# A minibinder against MxaD

The target was the MxaD protein from Haloactinopolyspora alba.

Target sequence: MPHAEATATIATDADTLWRVAGDFGSVGAWHPWLTSTSTDGAEPGARRTAIAADGSQQIEQLVHIDPANRYYRYTMESTPLPVADYVAEFRIDPIDGSSCVIRWTADFRATSGQEADAVDTVQSFLAAGVEELRQRHA

Starting binder sequence: QLVLSDDMTEEEYIELGRELMENYFELKAELRDNKDSMSPEEYAEAEAAIERALAEIRVVARRHKERRERRQ

Computed backbone of the complex, before any changes:
Amino acid sequence: MPHAEATATIATDADTLWRVAGDFGSVGAWHPWLTSTSTDGAEPGARRTAIAADGSQQIEQLVHIDPANRYYRYTMESTPLPVADYVAEFRIDPIDGSSCVIRWTADFRATSGQEADAVDTVQSFLAAGVEELRQRHA
Amino acid sequence: QLVLSDDMTEEEYIELGRELMENYFELKAELRDNKDSMSPEEYAEAEAAIERALAEIRVVARRHKERRERRQ
Repeated sequence: MPHAEATATIATDADTLWRVAGDFGSVGAWHPWLTSTSTDGAEPGARRTAIAADGSQQIEQLVHIDPANRYYRYTMESTPLPVADYVAEFRIDPIDGSSCVIRWTADFRATSGQEADAVDTVQSFLAAGVEELRQRHA
Repeated sequence: QLVLSDDMTEEEYIELGRELMENYFELKAELRDNKDSMSPEEYAEAEAAIERALAEIRVVARRHKERRERRQ
């Protein structure tokens, strides 16, 4: 079963990064592929709609959020990608008072013979987002 | 070379974004498929091309977002 993961050490404390990136509805404010996001809430069951530069749309549903431990999990409700059973986690763990680790993961099944391309697309999305946050705090 | 005008339409932004993202994914696939046969110089050149392609996507996405904000 495919797994994609991006991680980086970020030169700011975990609480500061969580305030920037831990808001489920605000991924489009920082992710370099995205032209917009919108959301209908901040609690489990809420959906976010993300639009990328190519016009593609992803609708994702929040299934769990734990602000005290700085992570959330979500699933894919609608996507043009050939994936199914998609579960992702966005997590920030503290290192010390001036640095933290971001880890963004996704587990899924490919629904076509294009598994390598689907894995590359998901991996690239996670990596681009993590690298953007790293660059902004470097 | 990325050239943007102030009067691009919503559809023109989407078409340019599609072209840039296709190019980005082609470069990523080429690196994935060929990395074991690349010299250090070839690998560095491929990474630089990917970074430039990502930078173009970032610019287009930002300009498109700004256009939408002006029209609301």

All structures and effects on binding described here were predicted by computation, and none was measured.

## The binder helices along Ser124, Asp54 and Thr35

The first step was Lys28Tyr, in the binder's first helix, where the lysine had formed a hydrogen bond with target Ser124. Predicted binding was essentially unchanged, and the starting design remained the current lead. The tyrosine lay against target Asp120 and Ser124, so its packing may have made up for the lost hydrogen bond.

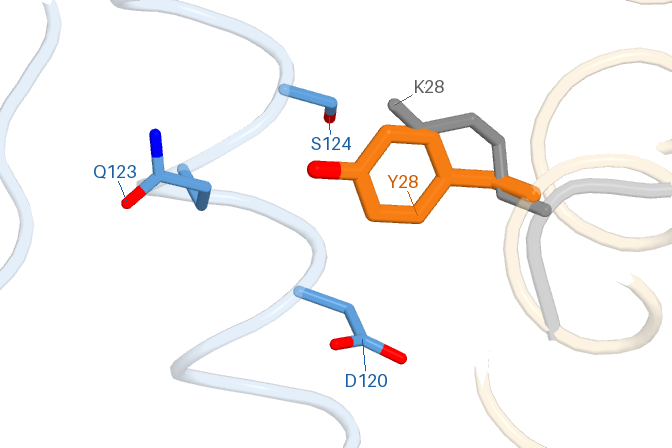
Lys28Tyr, with the old side chain in gray, the new one in orange, and target Asp120, Gln123 and Ser124 in blue. Here and below, any dashes link polar atoms that lie close in one sampled model; the text goes by what most predictions agree on, which may be fewer bonds.

Gly17Ala added a methyl group where the first helix had only grazed target Ala53 and Asp54. The calculation strongly disfavored it. No reliable binding arrangement emerged, leaving no contacts to interpret, but the helix may have passed too close to this target loop to admit a side chain.

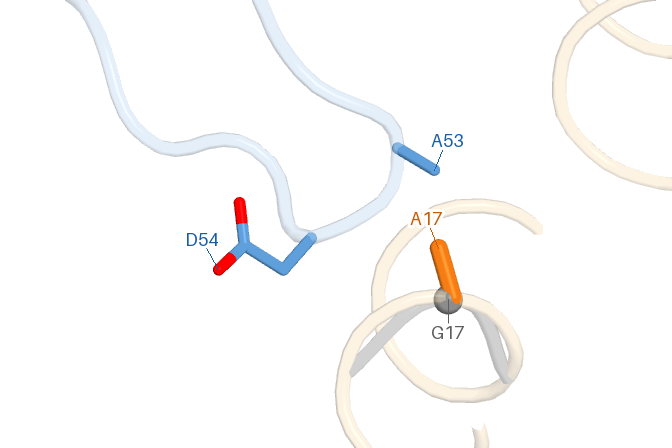
Gly17Ala beside target Ala53 and Asp54, with the variant superimposed on the earlier design's pose.

The next step combined Phe25Leu and Arg58Gln. The phenylalanine had rested on target Trp33 and Thr121, while the arginine, in the second helix, had touched target Pro32 and formed a salt bridge with Glu132. Predicted binding was reduced. The leucine reached only Trp33, and the glutamine kept Pro32 but met Glu132 with a hydrogen bond. Losing the charge pair was a plausible cost, although this step could not separate the two edits.

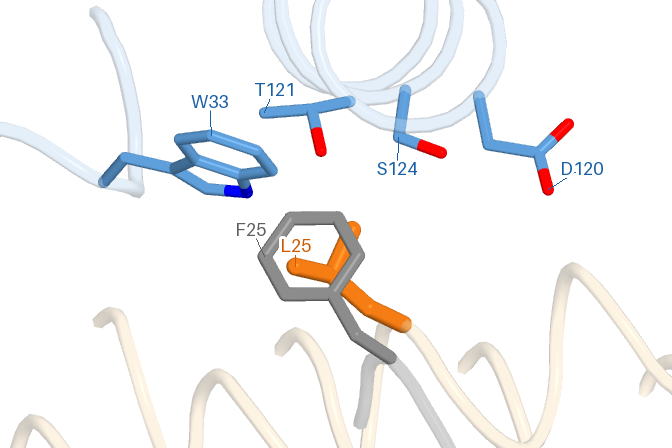
Phe25Leu among target Trp33, Asp120, Thr121 and Ser124.

Arg18Tyr replaced a first-helix arginine that had leaned on target Asp54. It was predicted to destabilize the complex. The tyrosine still touched Asp54, so the contacts offered no explanation; perhaps this version of the binder benefited from a positive charge near the acidic loop.

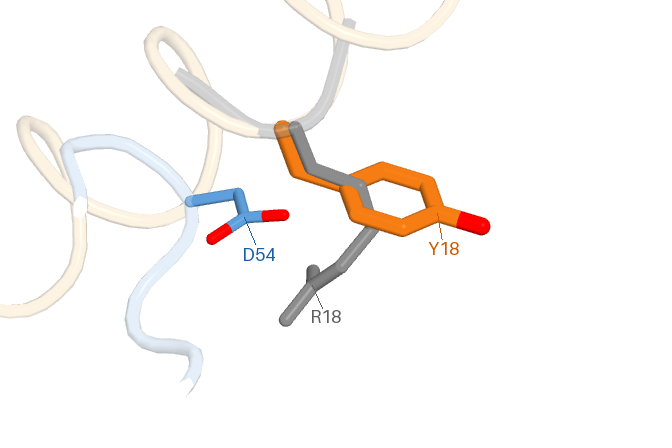
Arg18Tyr next to target Asp54.

In the second helix, Ala61Tyr put an aromatic ring where a methyl group had met target Thr35. Predicted binding fell sharply. The binder adopted a different pose, with the tyrosine against target Thr75, which suggested that the ring was too large for the original site.

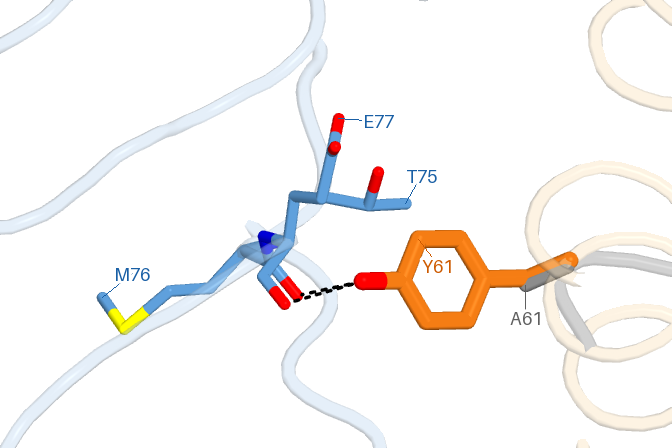
Ala61Tyr near target Thr75, Met76 and Glu77, with the old binder superimposed on the new pose.

## Around target Trp33 and the ends of the first helix

Met21His and Leu54Ile were made together. Binder Met21 had lain across target Trp33, Ala53 and Asp54, and binder Leu54, in the second helix, against target Pro32 and Ala128. The pair was heavily disfavored by the calculation. The pose shifted: the histidine lost Ala53, the isoleucine found no stable partner, and binder Arg32 stopped packing against target Asp120. Either a polar ring in a largely nonpolar site or the altered branching at position 54 could have been responsible.

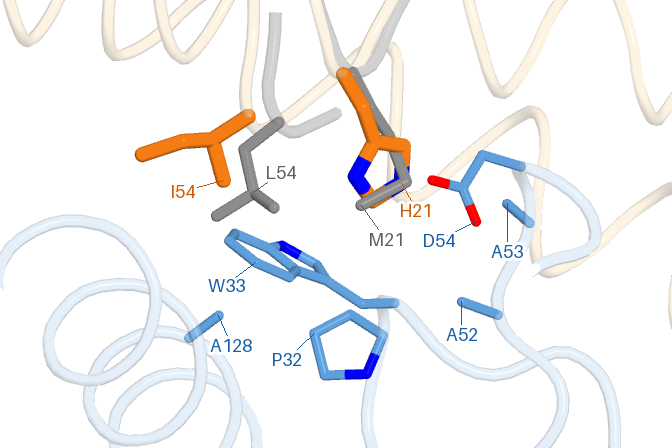
Met21His and Leu54Ile with target Pro32, Trp33, Ala52, Ala53, Asp54 and Ala128.

Another step paired Tyr24Trp with Lys28Tyr, a turn apart on the first helix. Tyr24 had contacted target Trp33 and Ser124, and Lys28 had hydrogen-bonded to that serine. Together they were predicted to destabilize the complex severely. Trp24 kept the old partners and added target Ala127 and Ala128, while Tyr28 touched Ala127 and hydrogen-bonded to Gln123. Binder Ile14 and Phe25 gained contacts, but Arg32 and Leu54 lost some packing, and Lys65 lost its hydrogen bond to the backbone of target Gly28. Since Lys28Tyr alone had been neutral, the bulkier tryptophan, by itself or beside Tyr28, probably disturbed the wider fit.

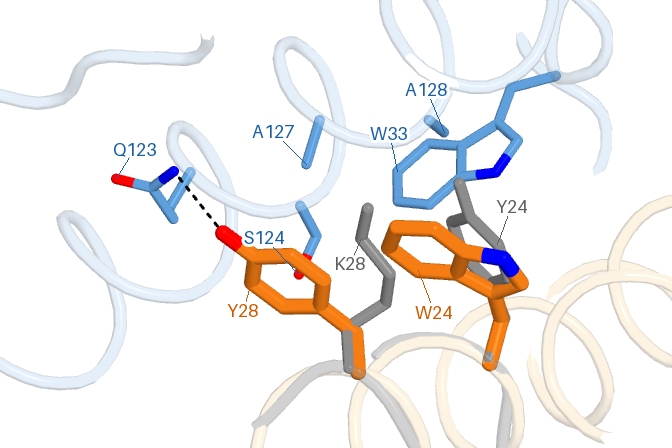
Tyr24Trp and Lys28Tyr with target Trp33, Gln123, Ser124, Ala127 and Ala128, the old binder overlaid on the new pose.

Ile14Val shortened a first-helix side chain that had sat on target Gly55. The calculation showed no real preference, and the edit was not kept. Valine still reached Gly55, so the extra carbon of isoleucine apparently added little.

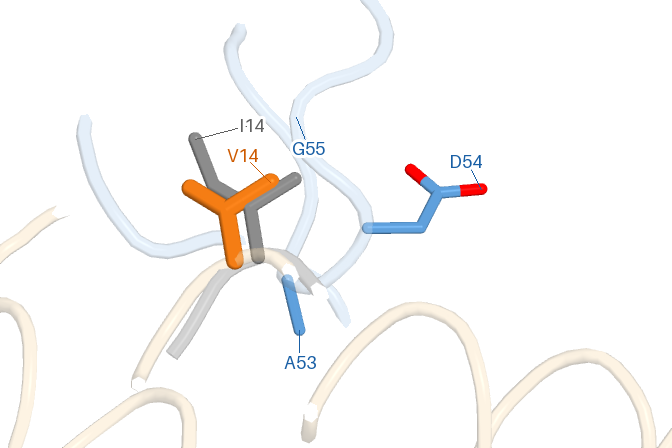
Ile14Val beside target Ala53, Asp54 and Gly55.

Ile57Ala trimmed a second-helix residue that had only brushed target Pro32, Trp33 and Ala53. This reduced predicted binding. The alanine made no lasting contact, and the binder docked differently. The isoleucine may have filled space beside the Trp33 loop or helped hold the binder's helices in position.

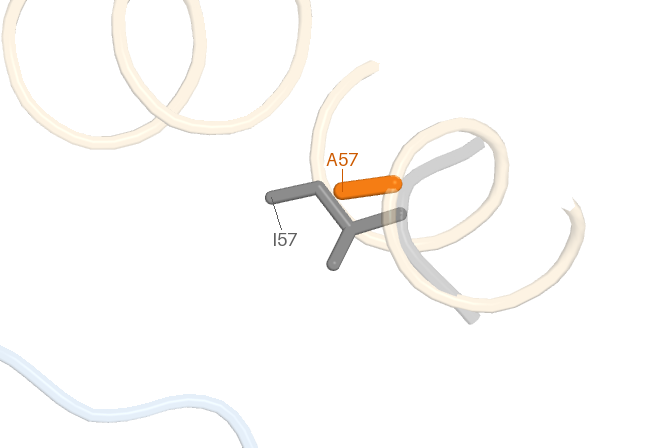
Ile57Ala, with the old binder overlaid on the new pose and no target residue near enough to draw.

Arg32His changed the far end of the first helix, where the arginine had formed salt bridges with target Asp117 and Asp120. Predicted binding was greatly reduced. The histidine had no persistent contact with the target; being shorter and mostly uncharged, it was presumably unable to engage these acidic side chains.

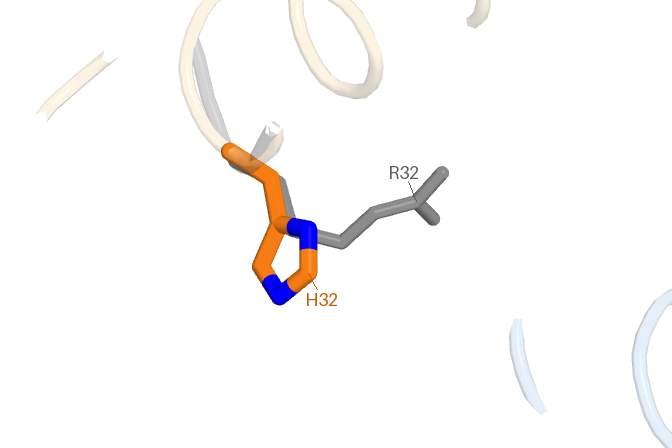
Arg32His, with the old binder placed on the new pose and no target residue within drawing range.

## The second helix and the target's Trp33 and Asp54 loops

Ala61Val, still made on the starting design, enlarged the alanine that had touched target Thr35. It was predicted to stabilize the complex, and this variant became the current lead. The valine kept Thr35 and also reached target Pro32, Trp33 and Ala53. Binder Phe25 gained contact with target Ser124, and binder Leu54 moved from Pro32 and Ala128 onto Trp33. A small branched side chain seemed to fill a hollow that alanine had left partly empty and tyrosine could not enter.

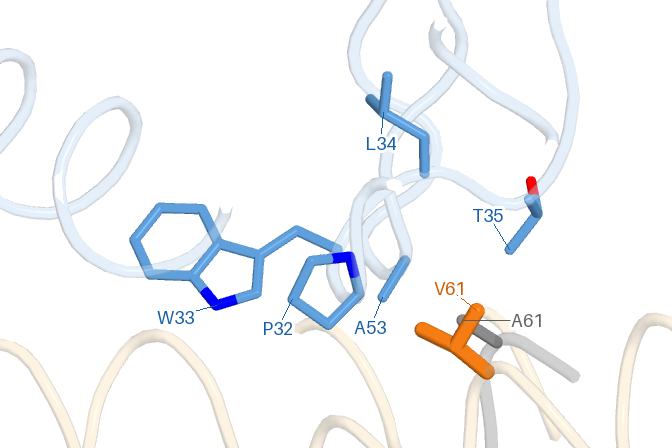
Ala61Val among target Pro32, Trp33, Leu34, Thr35 and Ala53.

With Val61 in place, Arg18Ala cut back the long side chain lying against target Asp54. The edit was strongly disfavored by the calculation. Alanine still touched Asp54, but binder Ile57 lost the contact with target Trp33 that it had in the current lead. As with tyrosine here, removing the charge may have mattered, and the effect appeared to extend to the second helix.

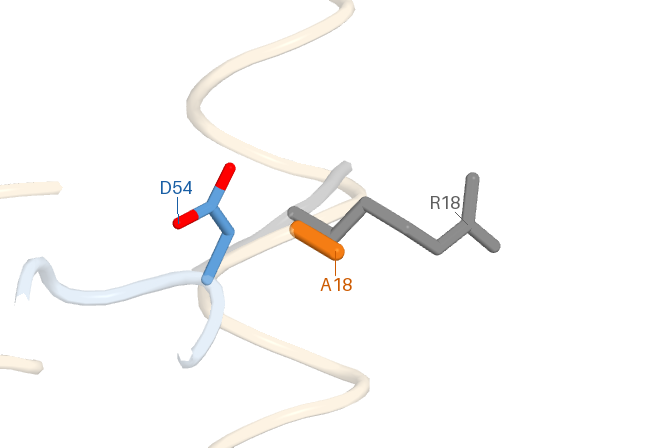
Arg18Ala beside target Asp54.

Arg63Glu reversed a charge on the second helix, at a position with no regular target partner. Predicted binding dropped steeply. The glutamate had no partner either, yet the binder shifted and its Arg18 came away from target Asp54. Direct contacts did not explain this, though a less favorable overall charge against an acidic target was one possibility.

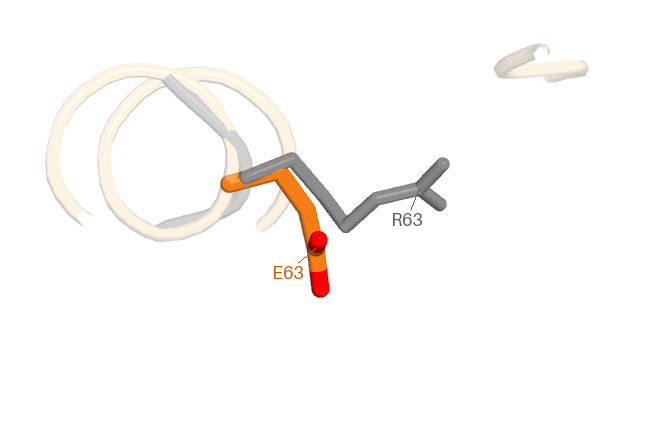
Arg63Glu, with the old binder superimposed on the new pose and no target residue close enough to show.

Arg18Ala was then combined with Leu54Asp. In the current lead, binder Arg18 had rested on target Asp54 and binder Leu54 on target Trp33. Predicted binding improved, and both edits joined Val61 in the current lead. Ala18 retained its contact, the binder's new Asp54 hydrogen-bonded to target Trp33, and binder Arg58 gained a hydrogen bond to the backbone of target Ala128.

Because Arg18Ala alone had done so poorly on the same background, the turnaround could be traced to Leu54Asp. The carboxylate probably accepted a hydrogen bond from the indole NH, which leucine could not do, and may have helped orient Arg58. Leu54Asp was never tried alone, so whether Ala18 helped or was merely tolerated remained open.

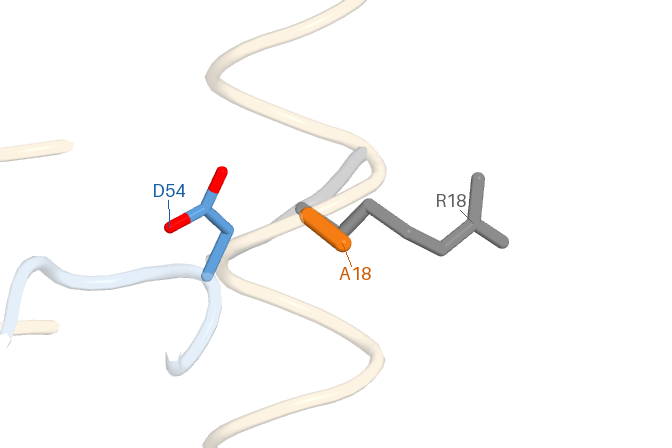
Arg18Ala in the paired edit, shown with target Asp54.

## The Thr35 strand and the target's Asp117–Ser124 helix

Lys65Ile and Arg68Glu altered the end of the second helix. The lysine had touched target Thr35 and hydrogen-bonded to the Gly28 backbone, and the arginine had bonded to the Thr35 backbone. Predicted binding stayed about level, so the current lead stood. Ile65 still met Thr35, but Glu68 had no consistent contact and the hydrogen bonds were gone. At this edge, competition from water may have made them worth little.

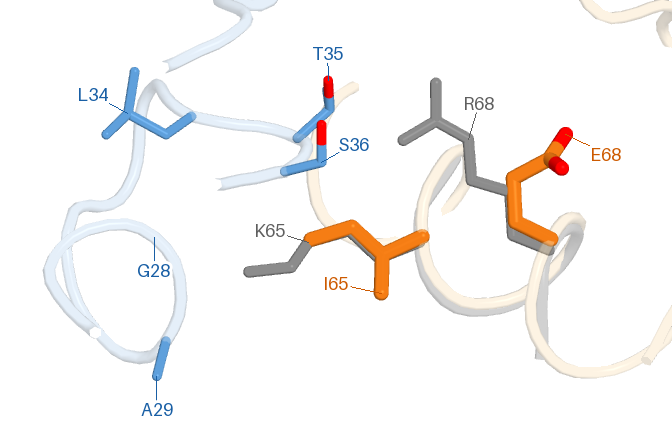
Lys65Ile and Arg68Glu with target Gly28, Ala29, Leu34, Thr35 and Ser36.

Phe25Leu was next made alone, removing a ring that had contacted target Trp33, Thr121 and Ser124. The calculation neither favored nor disfavored it appreciably, and it was not carried forward. Leucine kept only Thr121, and binder Tyr24 lost a hydrogen bond to Ser124. The ring thus seemed dispensable, which cast suspicion on Arg58Gln in the earlier pairing, although the background had since changed.

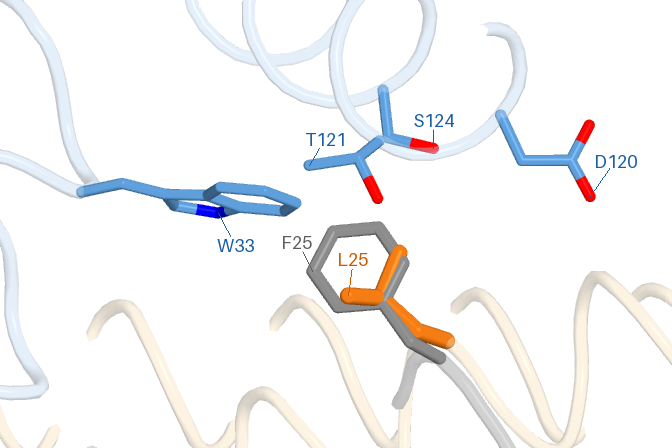
Phe25Leu alone, with target Trp33, Asp120, Thr121 and Ser124.

Gly17Leu was paired with Arg32Thr. The glycine had skimmed target Ala53 and Asp54, while the arginine had bridged Asp117 and Asp120, touched Ala116 and hydrogen-bonded to its backbone. The combination was predicted to destabilize the complex. The binder settled in another pose, with Leu17 on target Val63 and Thr75, and Thr32 without a stable partner. Crowding at the loop and loss of the salt bridges could both have contributed, in keeping with the earlier single edits at these positions.

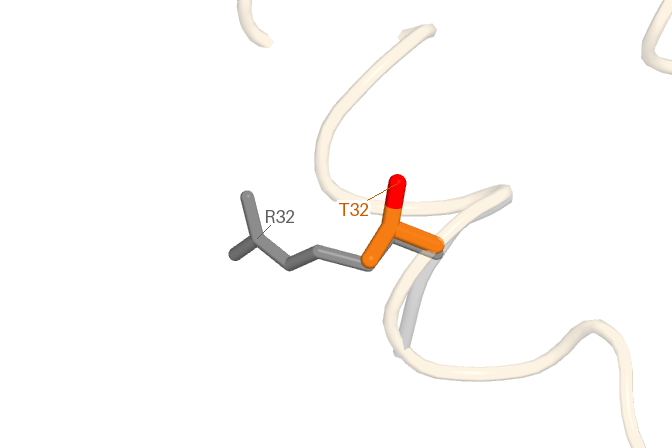
Arg32Thr, with the old binder overlaid on the new pose and no target residue near enough to appear.

Phe25Lys put a flexible, charged side chain in place of the ring against target Trp33, Thr121 and Ser124. Predicted binding was much the same, and phenylalanine was retained. The lysine made only glancing contact with Thr121, again suggesting that packing here contributed little.

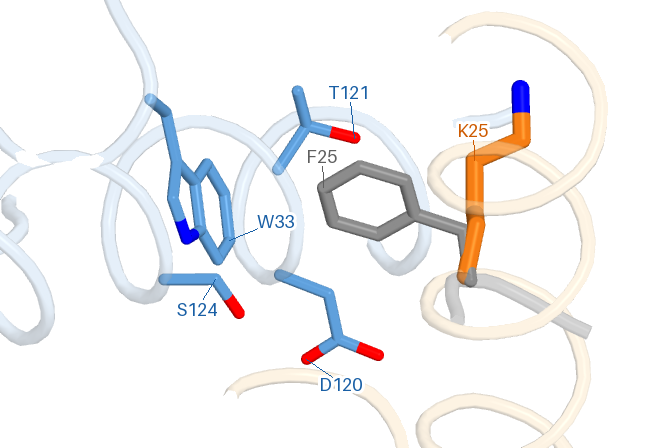
Phe25Lys with target Trp33, Asp120, Thr121 and Ser124.

## The interface as a whole

The best design carried Arg18Ala, Leu54Asp and Ala61Val. Its predicted binding was greatly improved over the start, and its interface was modelled with confidence.

Final binder sequence: QLVLSDDMTEEEYIELGAELMENYFELKAELRDNKDSMSPEEYAEAEAAIERADAEIRVVVRRHKERRERRQ

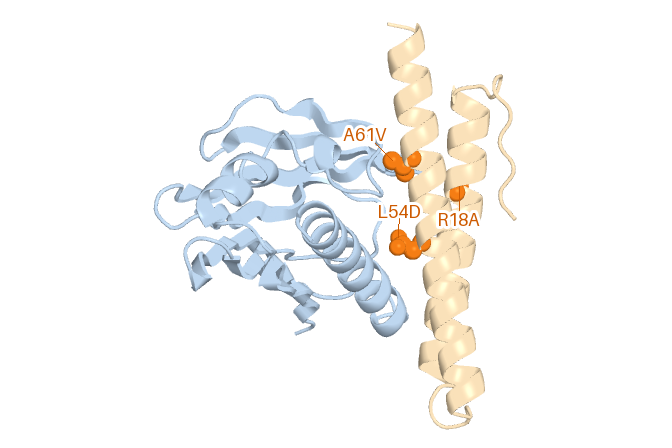
The whole final complex, with the target in pale blue, the binder in pale orange and the side chains that differ from the start as orange spheres.

The predictions favored a binder gathered around target Trp33, with a compact hydrophobic valine at binder position 61, isoleucine rather than alanine at 57, and an aspartate at 54 to hydrogen-bond to the tryptophan. They also favored arginine at 32, facing target Asp117 and Asp120, and glycine at 17, beside the target's Ala53–Asp54 loop. Binder Met21, Tyr24 and Arg58, the last paired with target Glu132, appeared worth keeping, though each was changed only alongside another edit. Positions 14, 25, 28, 65 and 68 tolerated the substitutions tried in at least one background.

The calculation disfavored a large ring at 61, added bulk at 17 and probably 24, a short neutral residue at 32, and charge reversal at 63. It accepted the loss of Arg18 only when the binder also carried Asp54.